Q: This site on the DUF6794 domain-containing protein from Methylomonas sets acidic side chains beside exposed hydrophobic ones on a mostly helical surface. How can a 64-residue minibinder accommodate both?

The target is: MILRLPNSPLRNEVNIIGQNWLALKLNLENPPATLAEAVERLLLILSEEDKRAMVVMAEDDLCDLHFSIGLLIRNAWLRQADRDLLAAYGAHSSDEASHRVIGALWRALQG

The starting binder is: PPLTSSEKFFKKIMLFAYKPVLKEAPKVSPKIAKKLLKKAKRVAKKQPDEKIDEIIKVFEKVLA

Predicted starting complex, target first:
């Protein structure tokens, strides 16, 4: 086991939920058509580390993810969402839709 | 006083996403901005941090 220093350049790629390469992976496919599909994709793409970080969060703290995974979801899947797609997510805005996805993902991670 | 586990995680996320937070905060809904501002103020009161203070100022401006 090697002790890792905080400022190692190699460690710049180890990110909390919402890594830059995650953004690339989210953009490889068309936006999910439903909330359930969005959750399924995130369950396949997220690292086990990110999943463990989410599962221990209290539901009231999920808003903390607005500028990490929430931003990635909005940019990749909801930037050009019309009213019908937002409604399929149970939402009226991309902000609300992304939080619906985060909440559903969190519930799925609970088991 | 020390940060709770929730506050530590919040601070870690906000500092990790510092640039996106500053860029996107003006566009965020008031409901979300209020929640994040409240947590940021609690964190800054316990452990002053220049970047957290800047985030607070941006959210206060959005909510003014």

A: All structures and binding outcomes here are computed, and none is measured. Initially, binder Ala17, Val21, Glu24, Val28, Leu36 and Phe59 surround target Phe67, while binder Ser6 and Lys39 meet target aspartates. From here, residues belong to the binder unless marked as the target's. Each variant is made from, and compared with, the incumbent, the best design so far.

Q: What do p.Phe10Gln and p.Ile32Thr do together?

A: Phe10, in helix 1, rests against target Asp64, and Ile32, in helix 2, against target His66 and His99. The pair is predicted to weaken binding. No reliable pose emerges, so lost hydrophobic packing is only a plausible cause.

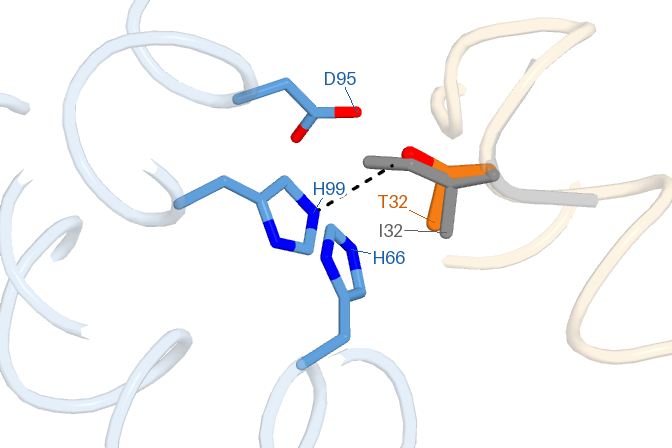
The p.Ile32Thr edit near target His66, Asp95 and His99, with the old side chain gray, the new one orange and target residues blue. In every panel, a dashed line is a polar contact in that particular model; the text follows the consensus of the predictions, so the two can differ.

Q: And p.Phe10Glu with p.Lys12Arg?

A: Phe10 lies on target Asp64, while Lys12 grazes target Ile16. This variant is a far poorer predicted binder. Its placement is uncertain, but glutamate might be repelled by the aspartate.

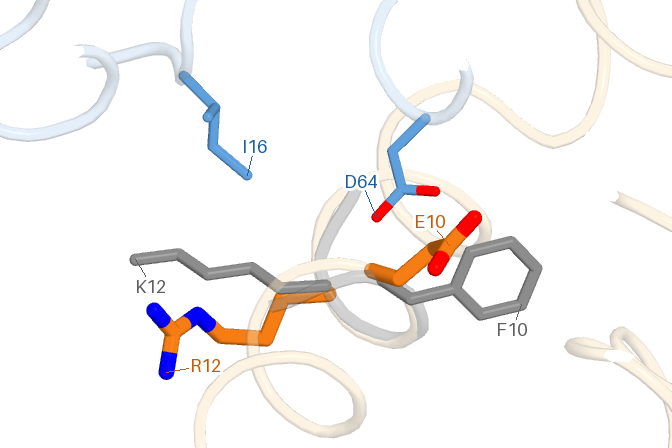
The p.Lys12Arg and p.Phe10Glu edits, laid onto the earlier pose, with target Ile16 and Asp64.

Q: What about p.Lys39Tyr?

A: Lys39, in helix 2, forms salt bridges with target Asp61 and Asp64. The calculation strongly disfavors the edit and settles on no clear pose. Tyrosine presumably cannot replace the positive charge.

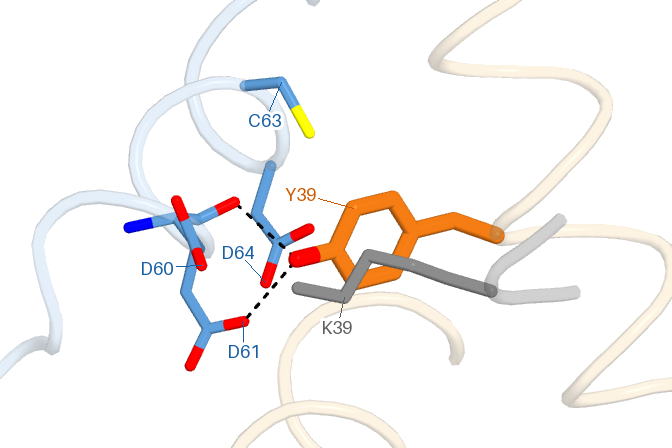
The p.Lys39Tyr edit with target Asp60, Asp61, Cys63 and Asp64.

Q: How does p.Phe16Ile fare?

A: Phe16, in helix 1, leans on target Asn15 and Ile16. The edit is predicted to strengthen binding, making this the incumbent. The new isoleucine has no steady target contact, and Ser29 loses its backbone hydrogen bond to target Asp95, so the contacts do not explain the gain.

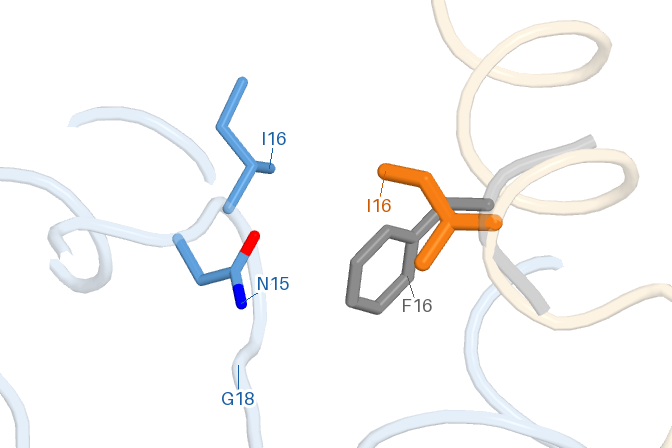
The p.Phe16Ile edit with the target's Asn15, Ile16 and Gly18.

Q: What follows from p.Ile13His with p.Glu24Gly?

A: In helix 1, Ile13 brushes target Asp64 and Ser68, and Glu24 lies against target Phe67 and Leu71. A much weaker binder is expected. Histidine lightly touches target Asp64, Leu65 and Ser68, and glycine scarcely reaches target Phe67, although Ser29 regains its hydrogen bond. Glycine may cost both packing and helix stability, but its effect is not isolated.

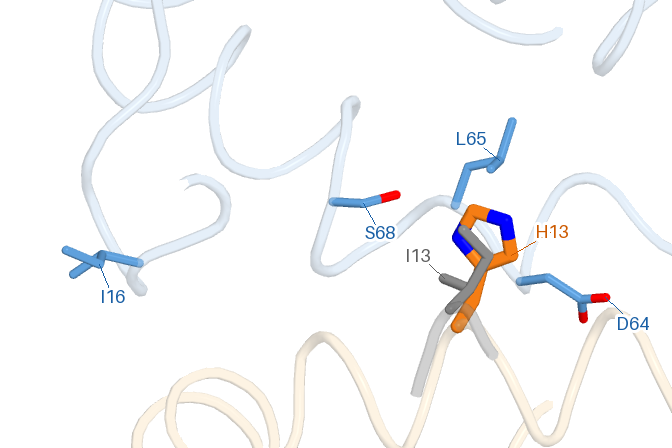
The p.Ile13His edit with target Ile16, Asp64, Leu65 and Ser68.

Q: And p.Lys19Pro?

A: Lys19, in helix 1, makes no lasting target contact. The variant is far less likely to bind, by the model. Proline makes no lasting contact either; lacking a backbone amide hydrogen, it probably disrupts the helix, especially beside Pro20.

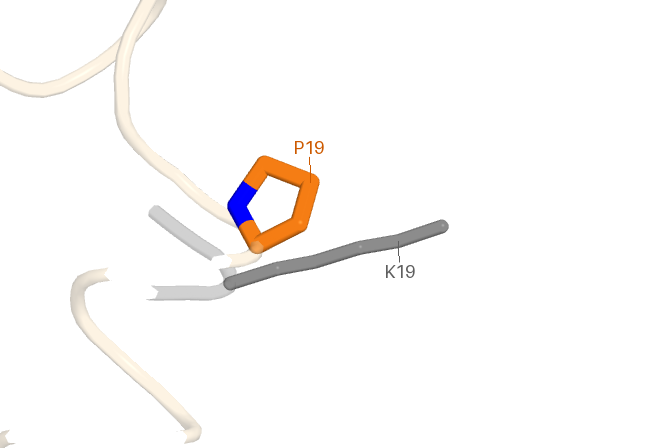
The p.Lys19Pro edit, with no target residue close enough to draw.

Q: What does p.Lys39Asn do?

A: Lys39 pairs with target Asp61 and Asp64. Replacing it is predicted to weaken binding greatly, and leaves no dependable pose. Asparagine is polar but short and neutral, again suggesting that charge and reach matter.

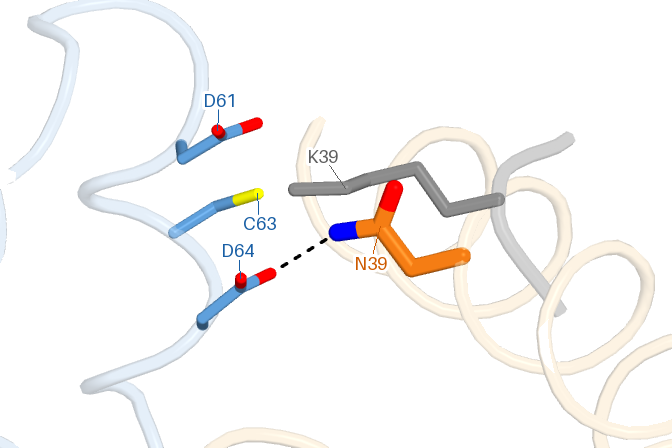
The p.Lys39Asn edit with target Asp61, Cys63 and Asp64.

Q: What about p.Pro20Ala?

A: Pro20 sits within helix 1, against target Leu71. The edit is favored by the calculation and joins p.Phe16Ile in the incumbent. Alanine only skims target Phe67 and Leu71, so a more regular helix is a likelier explanation than added contact.

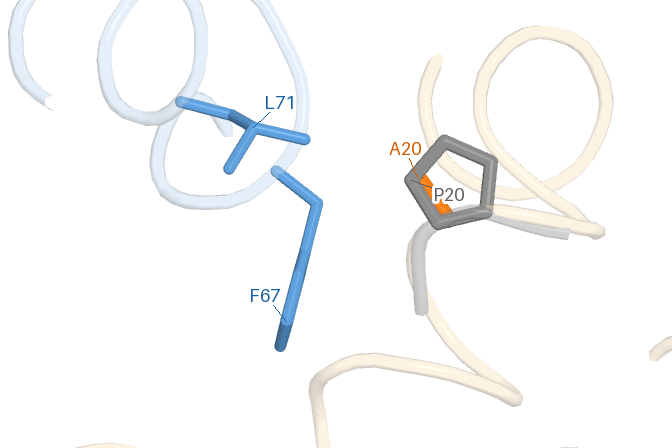
The p.Pro20Ala edit with target Phe67 and Leu71.

Q: How do p.Glu24Met and p.Ile32Gln fare?

A: Glu24 contacts target Phe67 and Leu71; Ile32 contacts target His66 and His99. The result is a much poorer predicted binder, with no trustworthy pose. Removing the charge at 24, making 32 polar, or both could be responsible.

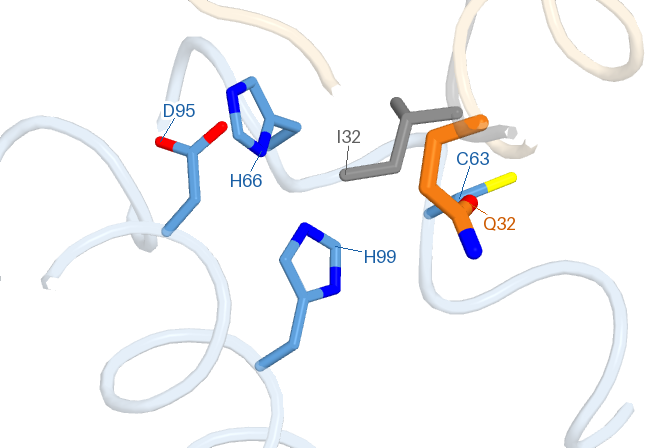
The p.Ile32Gln edit, laid onto the earlier pose, with target Cys63, His66, Asp95 and His99.

Q: What does p.Lys19Pro do with Ala20 beside it?

A: Lys19 still has no steady partner on the target. The edit is disfavored by the calculation, though less heavily than before. Proline gains no stable contact and probably disturbs the helix even without a neighboring proline.

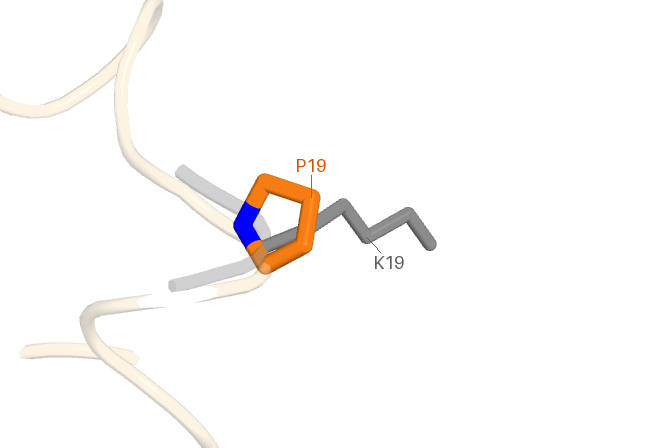
The p.Lys19Pro edit, with no target residue within drawing range.

Q: And p.Val21Asp?

A: Val21, in helix 1, presses on target Phe67. This variant is expected to be a far weaker binder. Its pose is unresolved, but burying a carboxylate against an aromatic ring would likely be costly.

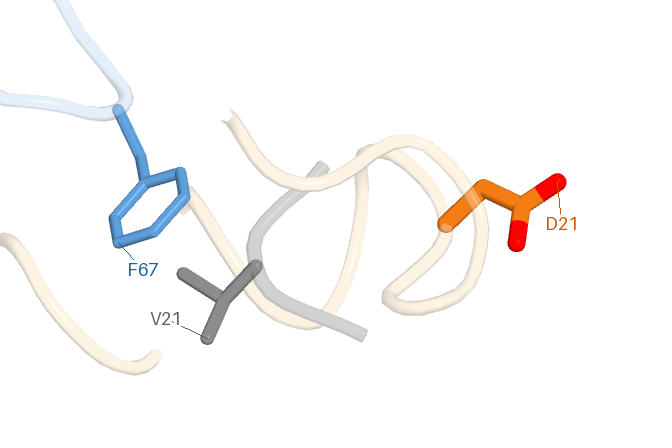
The p.Val21Asp edit, laid onto the earlier pose, with target Phe67.

Q: What comes of p.Glu24Gln?

A: Glu24 lies along target Phe67 and Leu71. The edit is predicted to weaken binding sharply. Glutamine only grazes those residues and target Arg74, though Phe9 gains contact with target Ile17. Since glutamine and glutamate are similar in size, charge may matter, perhaps through attraction to target Arg74, although no salt bridge is modelled there.

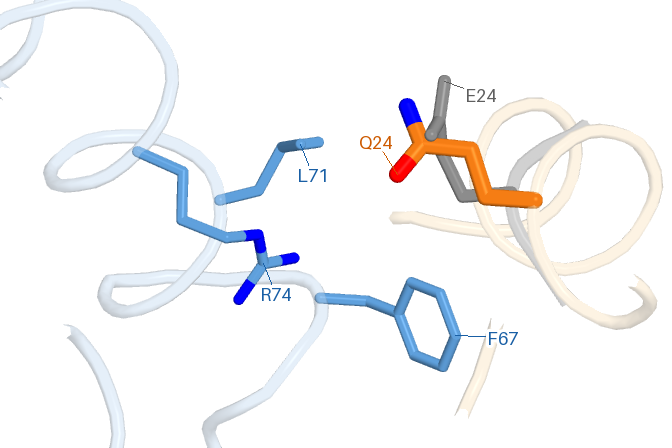
The p.Glu24Gln edit with target Phe67, Leu71 and Arg74.

Q: And p.Glu24Arg with p.Lys39Gln?

A: Glu24 meets target Phe67 and Leu71, while Lys39 bridges target Asp61 and Asp64. By the model, binding becomes far less likely, and the binder cannot be placed reliably. One charge is reversed and another removed; either could account for it.

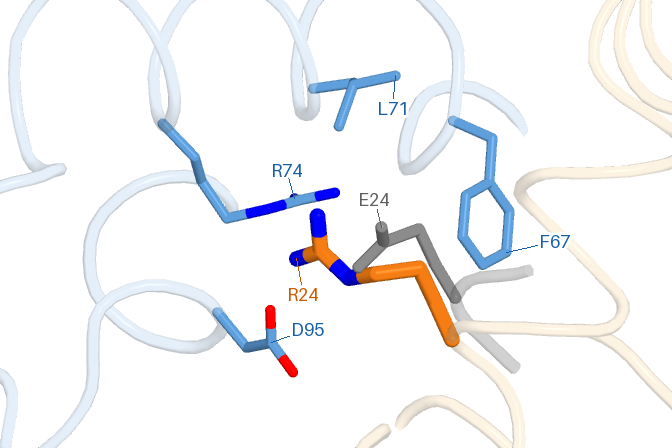
The p.Glu24Arg edit with target Phe67, Leu71, Arg74 and Asp95.

Q: What about p.Phe9Arg with p.Ser29Asp?

A: Phe9, in helix 1, rests on target Met57 and Leu65; Ser29, in a loop, just reaches target Asp95. This is a far better predicted binder and becomes the incumbent. Arg9 keeps contact with target Met57 and adds a salt bridge to target Asp61. Asp29 settles against target Asp95 with a backbone hydrogen bond, and Ile13 now packs against target Asp64. Arginine plausibly suits this mixed patch through its hydrocarbon stem and charged tip, but the credit cannot be divided here.

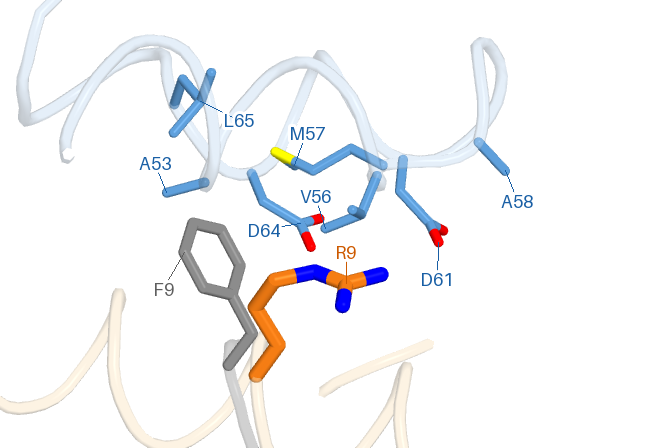
The p.Phe9Arg edit with target residues including Met57, Asp61, Asp64 and Leu65.

Q: How do p.Val21Phe and p.Ala25Leu fare?

A: Val21 sits against target Phe67, which Ala25 touches lightly. The pair is strongly disfavored by the calculation. Both new side chains contact that ring, but Ala17 and Phe59 lose it, and Met14 leaves target Asp64. Lys35 gains a hydrogen bond to the target Asp60 backbone, and Lys39 gains packing against target Asp64. The added bulk probably crowds out the ring's other partners.

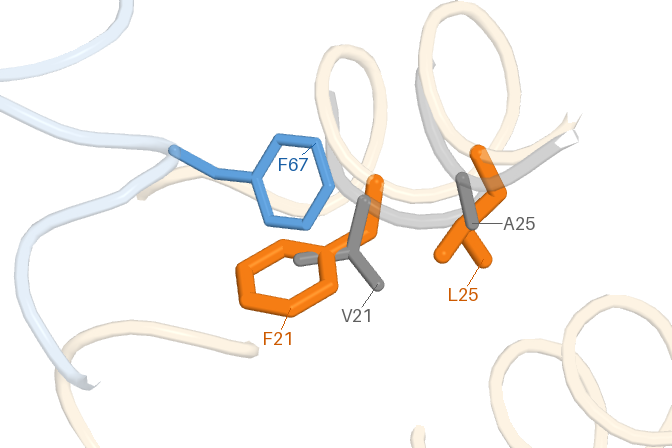
The p.Val21Phe and p.Ala25Leu edits with target Phe67.

Q: And p.Lys12Ile with p.Lys39Asn?

A: Lys12 has no persistent target contact; Lys39 pairs with target Asp61 and Asp64. A weaker binder is expected. Ile12 stays unengaged, Asn39 hydrogen-bonds to target Asp64, and the pose shifts: Arg9 loses its salt bridge, while Ile13 and Met14 move from target Asp64 to target Phe67, with Ile13 also reaching target Ser68. Lysine's salt bridges may help keep the binder aligned.

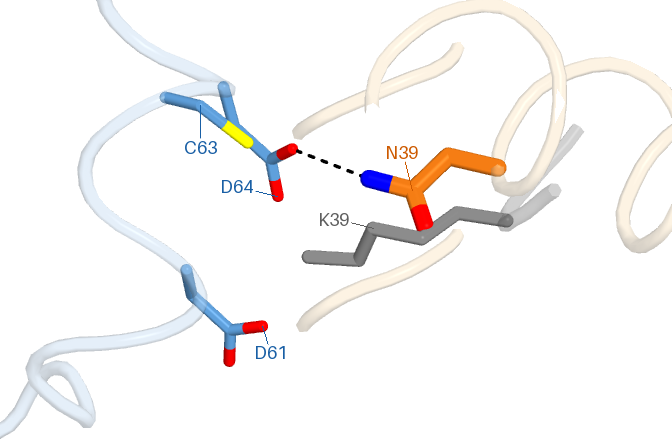
The p.Lys39Asn edit with target Asp61, Cys63 and Asp64.

Q: What does p.Arg9Val do?

A: Arg9 lies on target Met57 and pairs with target Asp61. The edit is predicted to weaken binding. Valine hardly reaches the methionine and cannot form a salt bridge, suggesting that arginine's length and charge contribute in their own right.

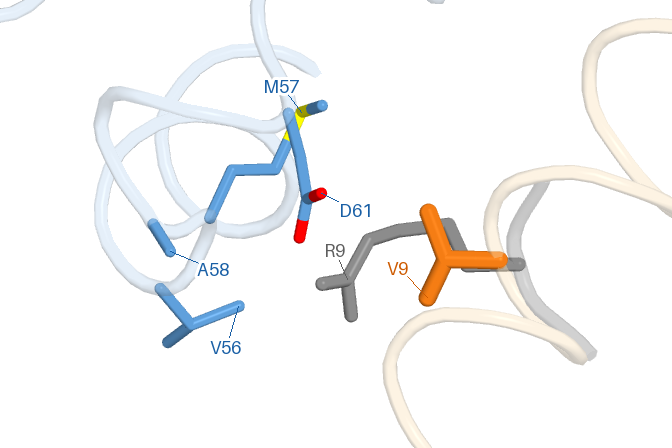
The p.Arg9Val edit with target Val56, Met57, Ala58 and Asp61.

Q: What about p.Val21Glu with p.Glu24Phe?

A: Both original residues contact target Phe67, and Glu24 also meets target Leu71. The variant is a far poorer predicted binder. Glu21 stays against the ring, but Phe24 finds no steady partner. Ile13 gains target Ile17 and Leu22 gains target Phe67, while Met14 loses target Asp64 and Val28 loses target His66. The acidic and hydrophobic positions seem not to be interchangeable.

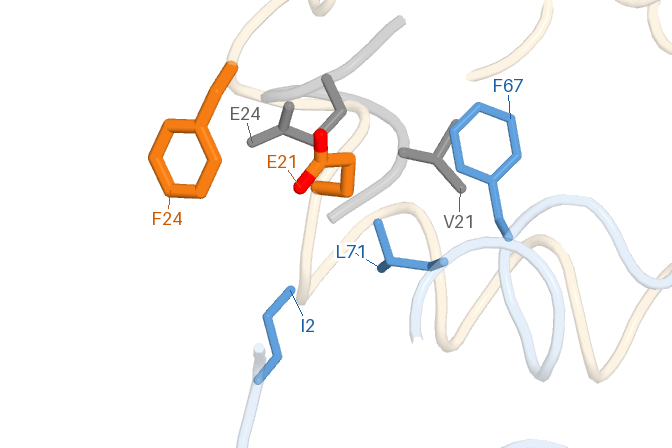
The p.Val21Glu and p.Glu24Phe edits, with the old binder laid onto the new pose, near target Ile2, Phe67 and Leu71.

Q: Which design is best overall?

A: The incumbent carrying p.Phe9Arg, p.Phe16Ile, p.Pro20Ala and p.Ser29Asp is expected to be a far stronger binder than the start, and its interface is confidently predicted.

Its sequence is: PPLTSSEKRFKKIMLIAYKAVLKEAPKVDPKIAKKLLKKAKRVAKKQPDEKIDEIIKVFEKVLA

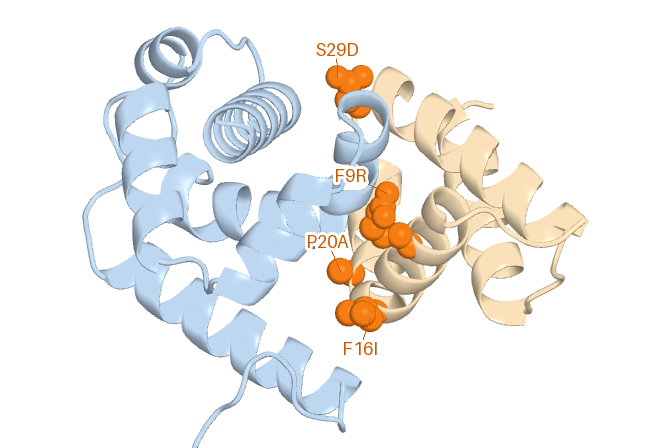
The whole final complex, with the target pale blue, the binder pale orange and side chains that differ from the start as orange spheres.

Q: So what does this target want from a binder?

A: The predictions favor long, positive side chains at the acidic patch: Lys39 for target Asp61 and Asp64, and Arg9 for target Asp61 and neighboring Met57. Ser6 adds a hydrogen bond there, while Phe10, Ile13 and Met14 cover target Asp64.

Around target Phe67, they favor a hydrophobic enclosure of Ala17, Val21, Val28, Leu36 and Phe59, with glutamate at 24, where even glutamine falls well short. Asp29 and Ile32 meet target Asp95, though neither is tested alone. Isoleucine at 16 and alanine at 20 are preferred despite little direct contact.

The predictions argue against proline at 19 or 20, a neutral residue at 39, an acid at 21, and enlarging 21 and 25 together. Polar replacements at 10 and 32 also look unfavorable, on the weaker evidence of paired edits.